Interviewer: The target is POC1 centriolar protein homolog B from Clupeocephala, possibly a single domain: MASVLEDPTLERHFKGHKDAVTCADFNPNQKQLATGSVDKTLMIWNLAPKGRAFRFVGHQDAITGLQFSQSGGLVASSSKDRTVRLWTPSM

The starting binder is a nanobody: QVQLVESGGGLVQAGDSLRVSCAGSGFIDSAVLVGWFRQAPGKEREFVASIVFRFLQNYADSVRGRFTISRDNAESMMYLQMNSLKPEDTAVYYCAATEILEGAVVRLDEYTYWGQGTQVTVSS

Predicted starting complex, target first:
């Protein structure tokens, strides 16, 4: 029953941001996705089938970048508000 | 205590490249935000670039596309590669660092630890 051709299919639609997504990063553990947006928030998406999403609010302007730490225990975000913030993805 | 030592400054001609380095001691972990600043004669010190973790980089608009900040975690070294240098890039370049505590907010232009600076002069 092996597939000879792998067509891409939509596996999940991540809805929650109210403006353009500007950046994304996967947790090194590959179980979470972080996204940042012009809407000034970042979201952490748990990738399990029933996984929850969490919104993190605090930046005062668009998110311009984000990255998980190498351990995956922290996310750093940068913003047009000229700050960097650290967040714990397990809230 | 964190100590920062810059090196690699010098005199170059417009269009040249130069790499300045910052050796850090006393760094605790990868959550240290490192930045480069510069101060030209008669001007206020200005932000140039910053990096946290492996690759979360920020740049001033005046240097975006020409300068690249990087870090070597194994060597506790941070670098600023400056390409396509212009006379207006002439300044003393400072390395700076600050720890980002969990839940804390750090402004990109406010850092705790500073080096002594290295002079970069770009002649026309």
């Amino acid at each position: 029953m092996a597939s000879v051709l792998e067509d891409p299919t939509l596996e999940r639609h991540f809805k929650g941001h109210k403006d353009a997504v500007t950046c994304a990063d996967f947790n090194p553990n590959q179980k979470q996705l972080a996204t940042g947006s012009v809407d000034k928030t970042l979201m952490i998406w748990n990738l399990a089938p029933k996984g929850r999403a969490f919104r993190f609010v605090g930046h005062q302007d668009a998110i311009t970048g984000l990255q998980f730490s190498q351990s995956g225990g922290l996310v750093a975000s940068s913003s047009k508000d000229r700050t960097v913030r650290l967040w714990t993805p397990s809230m | 205590q964190v100590q920062l030592v810059e090196s690699g400054g010098g005199l170059v001609q417009a269009g040249d490249s130069l790499r300045v380095s910052c050796a850090g001691s006393g760094f605790i972990d990868s959550a240290v935000l490192v930045g480069w600043f510069r101060q030209a004669p008669g001007k206020e010190r200005e932000f140039v670039a910053s990096i946290v973790f492996r690759f979360l980089q920020n740049y001033a608009d005046s240097v975006r596309g020409r300068f690249t900040i990087s870090r070597d975690n194994a060597e506790s070294m941070m670098y600023l590669q400056m390409n396509s240098l212009k006379p207006e890039d002439t300044a003393v370049y400072y390395c700076a660092a600050t720890e980002i505590l969990e839940g804390a907010v750090v402004r990109l232009d406010e850092y705790t630890y500073w080096g002594q600076g290295t002079q970069v002069t770009v002649s026309s």

Where do they meet?

Designer: On target strands and adjoining loops from Gly65 to Thr88. Binder CDR2 lies around target Gln67 and Ala76, while CDR3 pairs backbones along Arg82 to Leu86. Numbering is sequential in each chain; every residue named from 65 to 88 is the target's, and the others are the binder's. All structures and outcomes here are computed predictions, untested by experiment.

Interviewer: In CDR3, Ile100 rests against target Val84 and Leu86. Does isoleucine 100 to methionine make the association less stable?

Designer: No, it is predicted to be more stable, and this mutant becomes the current lead. Methionine also reaches Arg85, and binder Ala104 gains a backbone hydrogen bond with Leu86. The longer, flexible side chain probably fits this strand better.

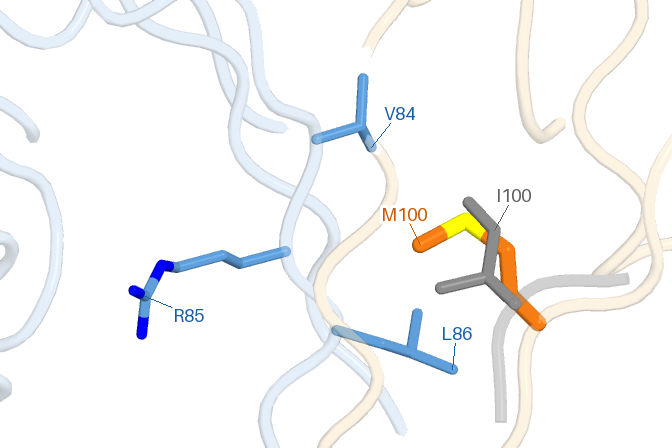
Isoleucine 100 to methionine beside Val84, Arg85 and Leu86, with the old side chain gray, the new orange and target residues blue. Dashes in these pictures mark polar contacts in a single prediction; only those that persist from model to model count as bonds in the text.

Interviewer: CDR1's Leu33 touches target Val84, and Gly103 pairs backbones with Leu86. Would ordering leucine 33 to methionine with glycine 103 to serine give me a better binder?

Designer: No, a worse one by prediction. No reliable pose emerges, and neither mutation can be singled out.

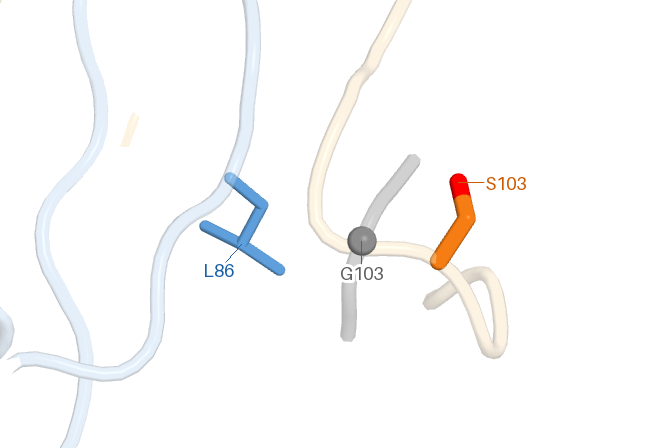
Glycine 103 to serine near target Leu86, overlaid on the earlier pose.

Interviewer: Phe53 nestles among target Gln67, Phe68, Ser69, Val75, Ala76 and Leu86. Asn58 hydrogen-bonds to Ser78, Val105 touches Thr83 and Arg85, and Leu108 holds Arg82. Are we stronger or weaker with phenylalanine 53 to asparagine, asparagine 58 to valine, valine 105 to aspartate and leucine 108 to tryptophan?

Designer: Far weaker, the model suggests, with no dependable placement. Losing the ring could contribute, but the mutations are confounded.

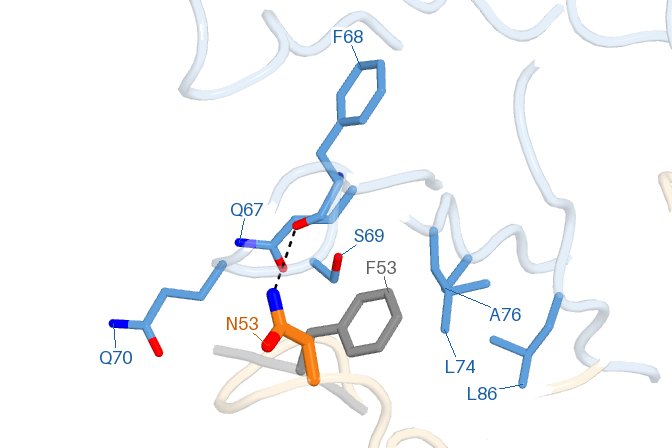
Phenylalanine 53 to asparagine among target Gln67, Ala76 and Leu86.

Interviewer: Is phenylalanine 53 to isoleucine, alone in that same patch, bad news?

Designer: Yes, predicted binding suffers, and the pose becomes uncertain. Isoleucine is still hydrophobic, so the patch probably needs a broad, flat ring.

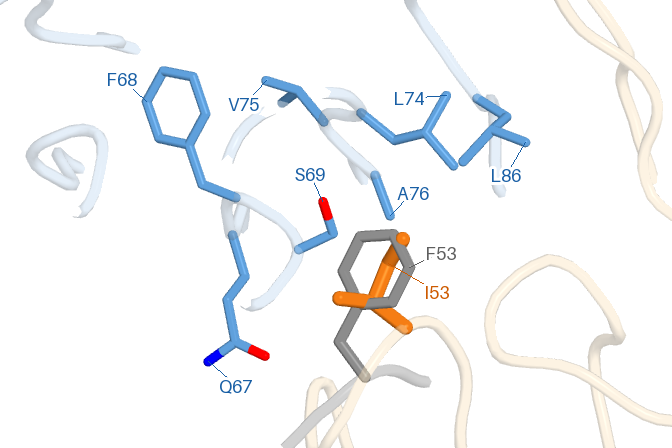
Phenylalanine 53 to isoleucine among target Phe68, Ala76 and Leu86.

Interviewer: Val106 pairs backbones with target Val84. What happens with valine 106 to threonine?

Designer: Predicted binding drops sharply, leaving no trustworthy pose. Threonine can make the same backbone bond, so the contacts don't explain it. Perhaps valine's nonpolar side chain supports the loop.

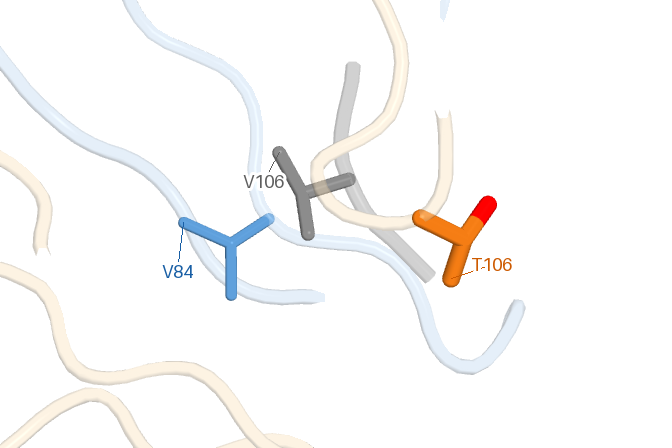
Valine 106 to threonine beside target Val84.

Interviewer: Arg54 hydrogen-bonds to target Gln67 through backbone. Does arginine 54 to glutamine destabilize the association?

Designer: No, computed stability is about the same, so the current lead stays. Glutamine only grazes Gln67, suggesting that neither that bond nor the charge is decisive.

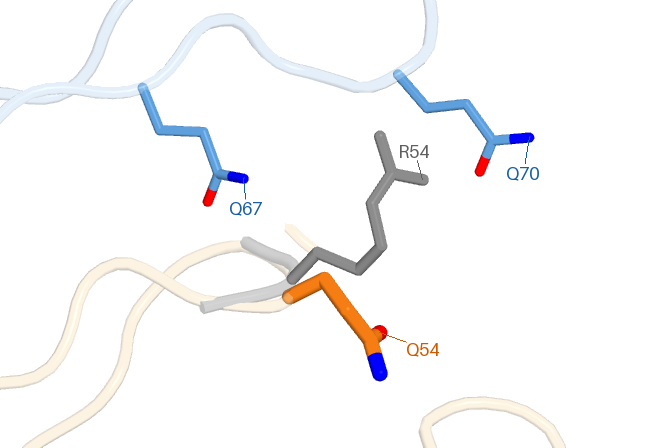
Arginine 54 to glutamine near target Gln67 and Gln70.

Interviewer: Back to the positions on target Val84, the Ala76 patch, Gln67 and Arg82. Should I order leucine 33 to histidine, phenylalanine 53 to leucine, arginine 54 to tyrosine and leucine 108 to lysine together?

Designer: No, expect a far worse binder, without a credible pose. The ring is gone, and lysine might repel Arg82, but neither cause is isolated.

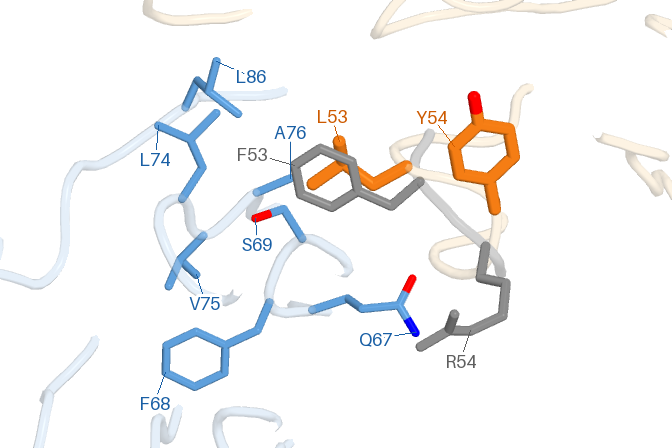
Phenylalanine 53 to leucine and arginine 54 to tyrosine near target Gln67 and Leu86, overlaid on the earlier pose.

Interviewer: Ala31 has no steady contact, Gly103 and Ala104 bond to target Leu86's backbone, and Val105 touches Thr83 and Arg85. Stronger or weaker with alanine 31 to asparagine, glycine 103 to aspartate, alanine 104 to serine and valine 105 to threonine?

Designer: Stronger, by prediction, and it becomes the current lead. The backbone pairing survives, Asp103 adds hydrogen bonds to Thr88, and Thr105 adds one to Arg85. Asn31 brushes Leu74, while binder Glu102 shifts from Thr88 to Leu74. Matching polar partners plausibly helps, though the credit is shared.

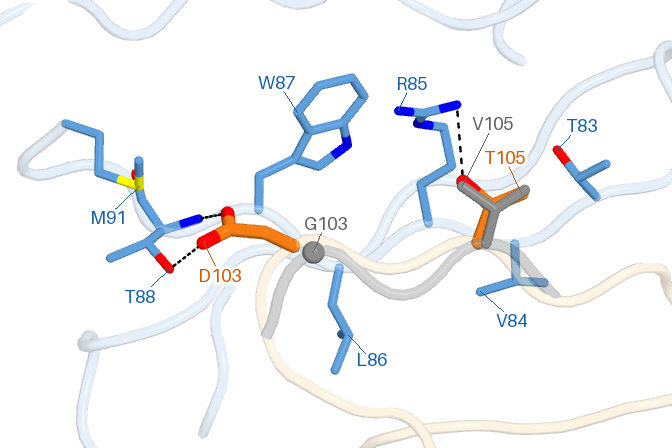
Valine 105 to threonine and glycine 103 to aspartate along target Arg85, Leu86 and Thr88.

Interviewer: Phe53 and Glu102 now both touch target Leu74. Is phenylalanine 53 to tyrosine with glutamate 102 to tyrosine bad news?

Designer: Yes, modelled binding suffers badly, and no pose is convincing. Larger side chains might crowd each other there, but either could be responsible.

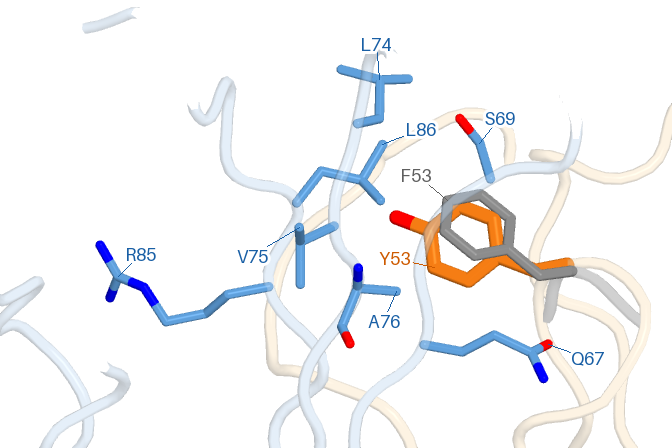
Phenylalanine 53 to tyrosine near target Leu74 and Leu86, overlaid on the earlier pose.

Interviewer: Asn31 skims target Leu74, and Leu56 covers Gly65, Leu66, Ala76 and Ser77. What happens with asparagine 31 to serine and leucine 56 to phenylalanine?

Designer: Predicted binding goes down. Ser31 grazes Leu86, and Phe56 spreads onto Gln67, Ser78 and Val84. However, Leu33 loses Val84, Arg54 loses its Gln67 bond, and Asp103 loses a Thr88 bond. The bulky ring may displace its neighbors.

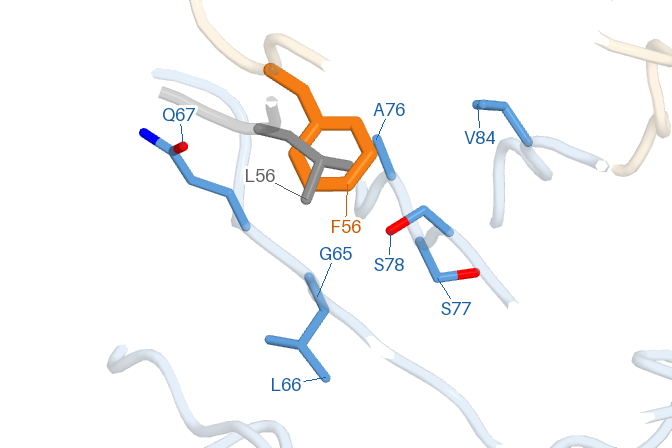
Leucine 56 to phenylalanine among target Leu66, Ala76 and Val84.

Interviewer: Phe53 fills its patch, and Thr105 bonds to target Arg85. Do phenylalanine 53 to glutamate and threonine 105 to asparagine loosen the association?

Designer: Yes, greatly, in the prediction, with no settled pose. Burying a charge against Ala76 and Leu86 is probably costly, though Asn105 may contribute.

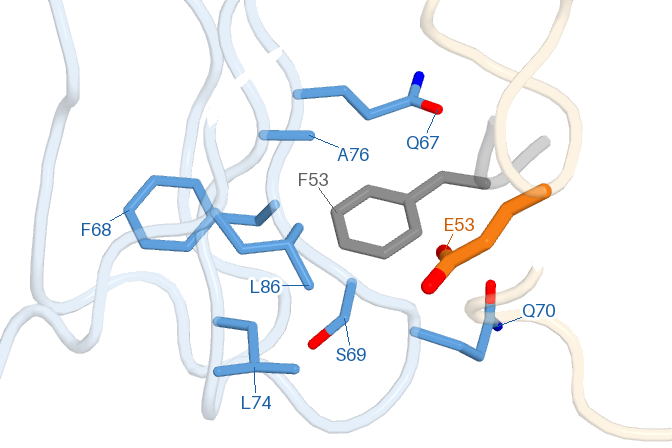
Phenylalanine 53 to glutamate near target Ala76 and Leu86, overlaid on the earlier pose.

Interviewer: Leu56 still covers the target around Leu66, and Asn58 bonds to Ser78. Would leucine 56 to valine with asparagine 58 to histidine give me a better binder?

Designer: Yes, a better predicted binder, and now the current lead. Val56 leaves Gly65 and gains Gln67 and Ser78. His58 gives up the hydrogen bond and just reaches Ser79. Compact valine may seat CDR2 better, but its effect isn't separable from histidine's.

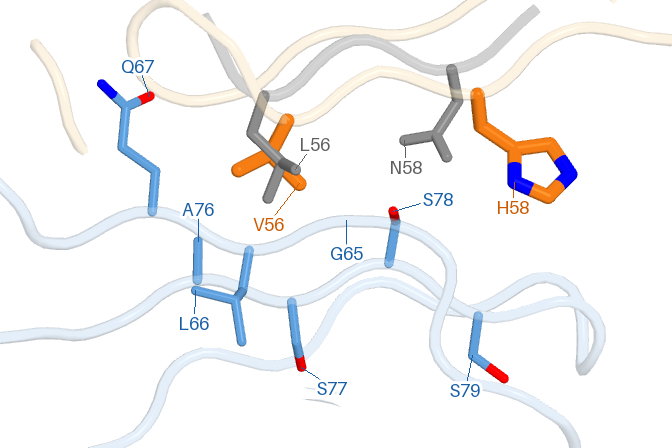
Leucine 56 to valine and asparagine 58 to histidine near target Gln67, Ser78 and Ser79.

Interviewer: At the positions on the target's Ala76 patch and Val84, is phenylalanine 53 to asparagine with valine 106 to isoleucine stronger or weaker?

Designer: Much weaker, the model indicates, and it cannot place the binder reliably. Ring loss is a plausible cause, leaving isoleucine's effect unknown.

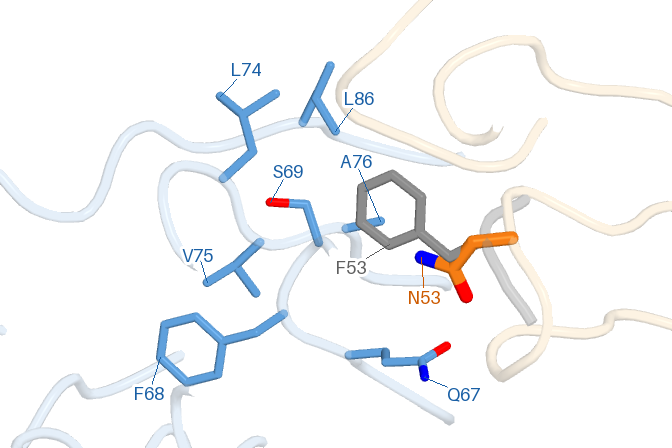
Phenylalanine 53 to asparagine near target Phe68 and Ala76, overlaid on the earlier pose.

Interviewer: Besides Phe53's patch, Arg54, Ser104 and Val106 make backbone bonds with target Gln67, Leu86 and Val84 respectively. Is combining phenylalanine 53 to tyrosine, arginine 54 to glycine, serine 104 to glycine and valine 106 to aspartate bad news?

Designer: Yes, predicted binding falls steeply, and the pose is unresolved. Glycines may slacken the loops, and aspartate forms strands poorly, but no single culprit emerges.

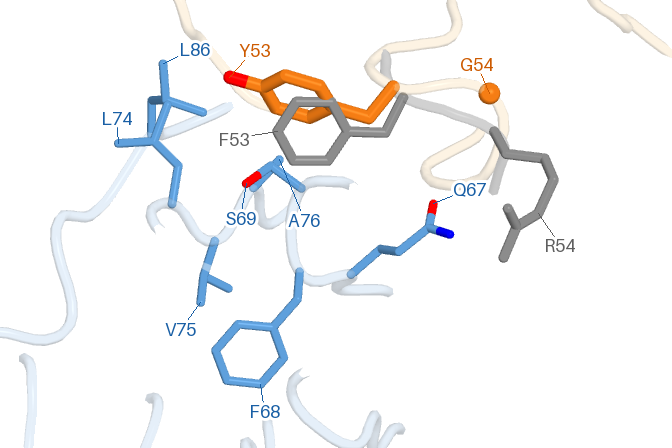
Phenylalanine 53 to tyrosine and arginine 54 to glycine near target Gln67 and Leu86, overlaid on the earlier pose.

Interviewer: Val52 only brushes target Ala76 and Val84. What happens with valine 52 to leucine?

Designer: Predicted binding stays put, as does the current lead. Leucine sits more firmly on both, but Phe53 loses Val75, so the changes may cancel.

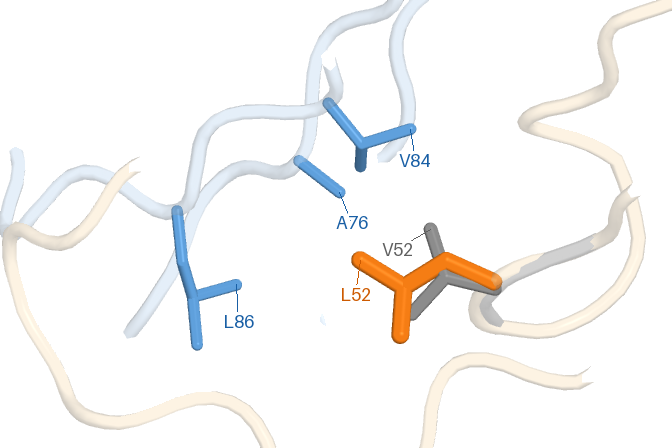
Valine 52 to leucine beside target Ala76 and Val84.

Interviewer: Phe55 leans on target Gln67 and bonds to it through backbone, while Val106 pairs with Val84. Do phenylalanine 55 to threonine and valine 106 to threonine destabilize things?

Designer: Yes, computed stability plunges, with no believable pose. Thr106 did that alone earlier, so this says little about Thr55.

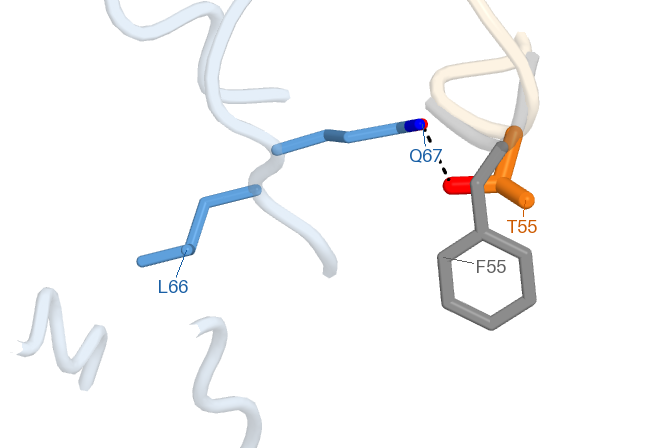
Phenylalanine 55 to threonine beside target Leu66 and Gln67.

Interviewer: With Phe55 on target Gln67 and Asp103 bonded to Leu86 and Thr88, should I order phenylalanine 55 to tyrosine plus aspartate 103 to tyrosine?

Designer: No, it is predicted to be far worse. Tyr55 keeps the old contacts, and Tyr103 keeps the backbone pairing but merely rests on Thr88. Those lost hydrogen bonds are the likeliest explanation, though unproven.

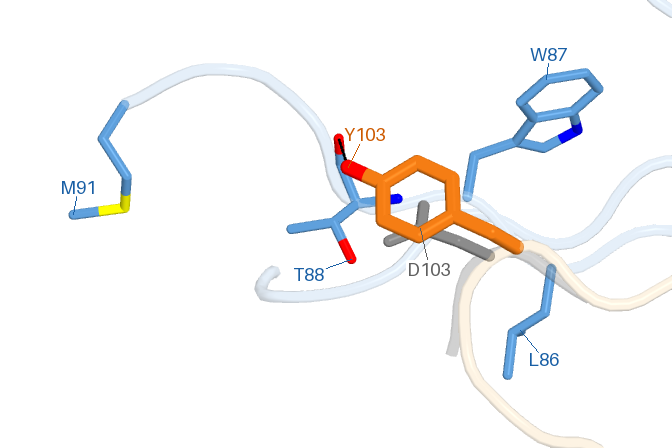
Aspartate 103 to tyrosine beside target Leu86 and Thr88.

Interviewer: Phe55 remains on target Gln67, and Glu102 on Leu74. Stronger or weaker with phenylalanine 55 to serine and glutamate 102 to proline?

Designer: Stronger, in the model, making it the current lead. Ser55 keeps the backbone bond and trades ring packing for another hydrogen bond to Gln67. Pro102 still touches Leu74 and may stiffen the loop. Either could be helping.

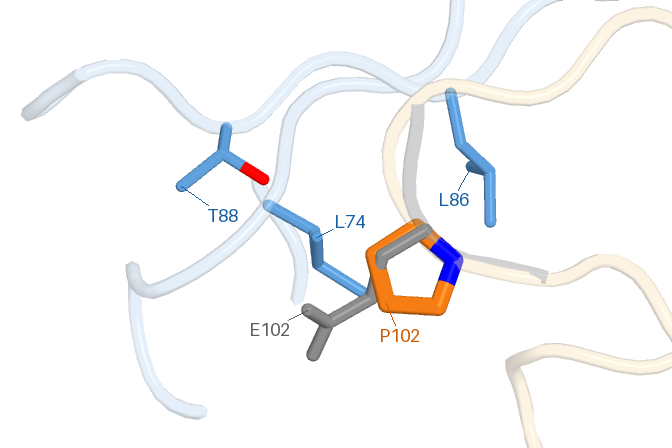
Glutamate 102 to proline near target Leu74, Leu86 and Thr88.

Interviewer: Val52 skims target Ala76 and Val84, Phe53 occupies its patch, and Thr98 has no steady contact. Are valine 52 to isoleucine, phenylalanine 53 to tyrosine and threonine 98 to valine bad news together?

Designer: No, predicted binding rises, and this becomes the current lead. Ile52 settles on Ala76, Tyr53 keeps the patch except Val75, and Val98 still makes no steady contact. The contacts don't clearly explain the gain, but tyrosine's earlier setbacks apparently depended on the accompanying sequence.

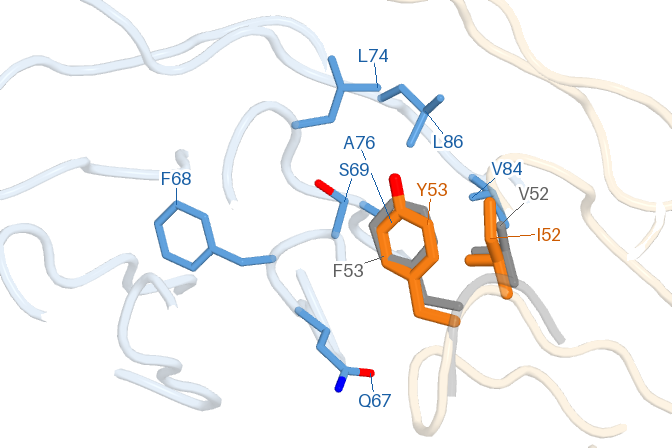
Phenylalanine 53 to tyrosine and valine 52 to isoleucine among target Gln67, Ala76 and Leu86.

Interviewer: Which design is best overall?

Designer: That one, predicted to be far better than the start, with a confidently modelled interface: QVQLVESGGGLVQAGDSLRVSCAGSGFIDSNVLVGWFRQAPGKEREFVASIIYRSVQHYADSVRGRFTISRDNAESMMYLQMNSLKPEDTAVYYCAAVEMLPDSTVRLDEYTYWGQGTQVTVSS

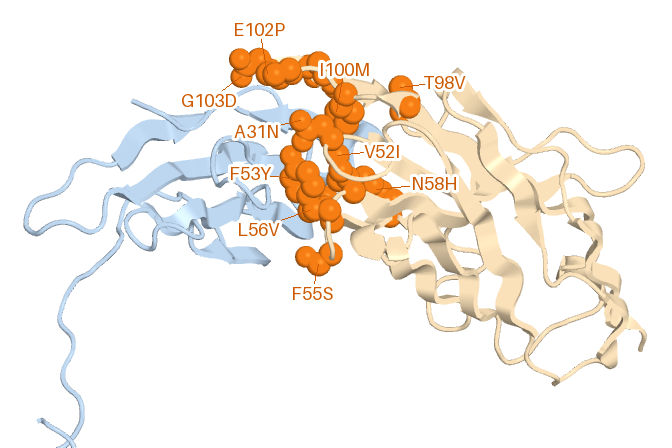
The final complex, target pale blue and binder pale orange, with side chains changed from the start as orange spheres.

Interviewer: What does this target want from a binder?

Designer: The predictions favor an aromatic ring at binder position 53, against target Phe68, Ala76 and Leu86, and CDR3 backbone pairing along Arg82, Val84 and Leu86. They favor keeping Val106 and placing methionine at 100. In combinations, they like aspartate at 103 facing Thr88, threonine at 105 facing Arg85, serine at 55 facing Gln67, compact valine at 56 and proline at 102. Positions 52 and 54 allow some variation. They argue against nonaromatic residues at 53, polar ones at 106 and, less certainly, bulky rings at 56 or 103.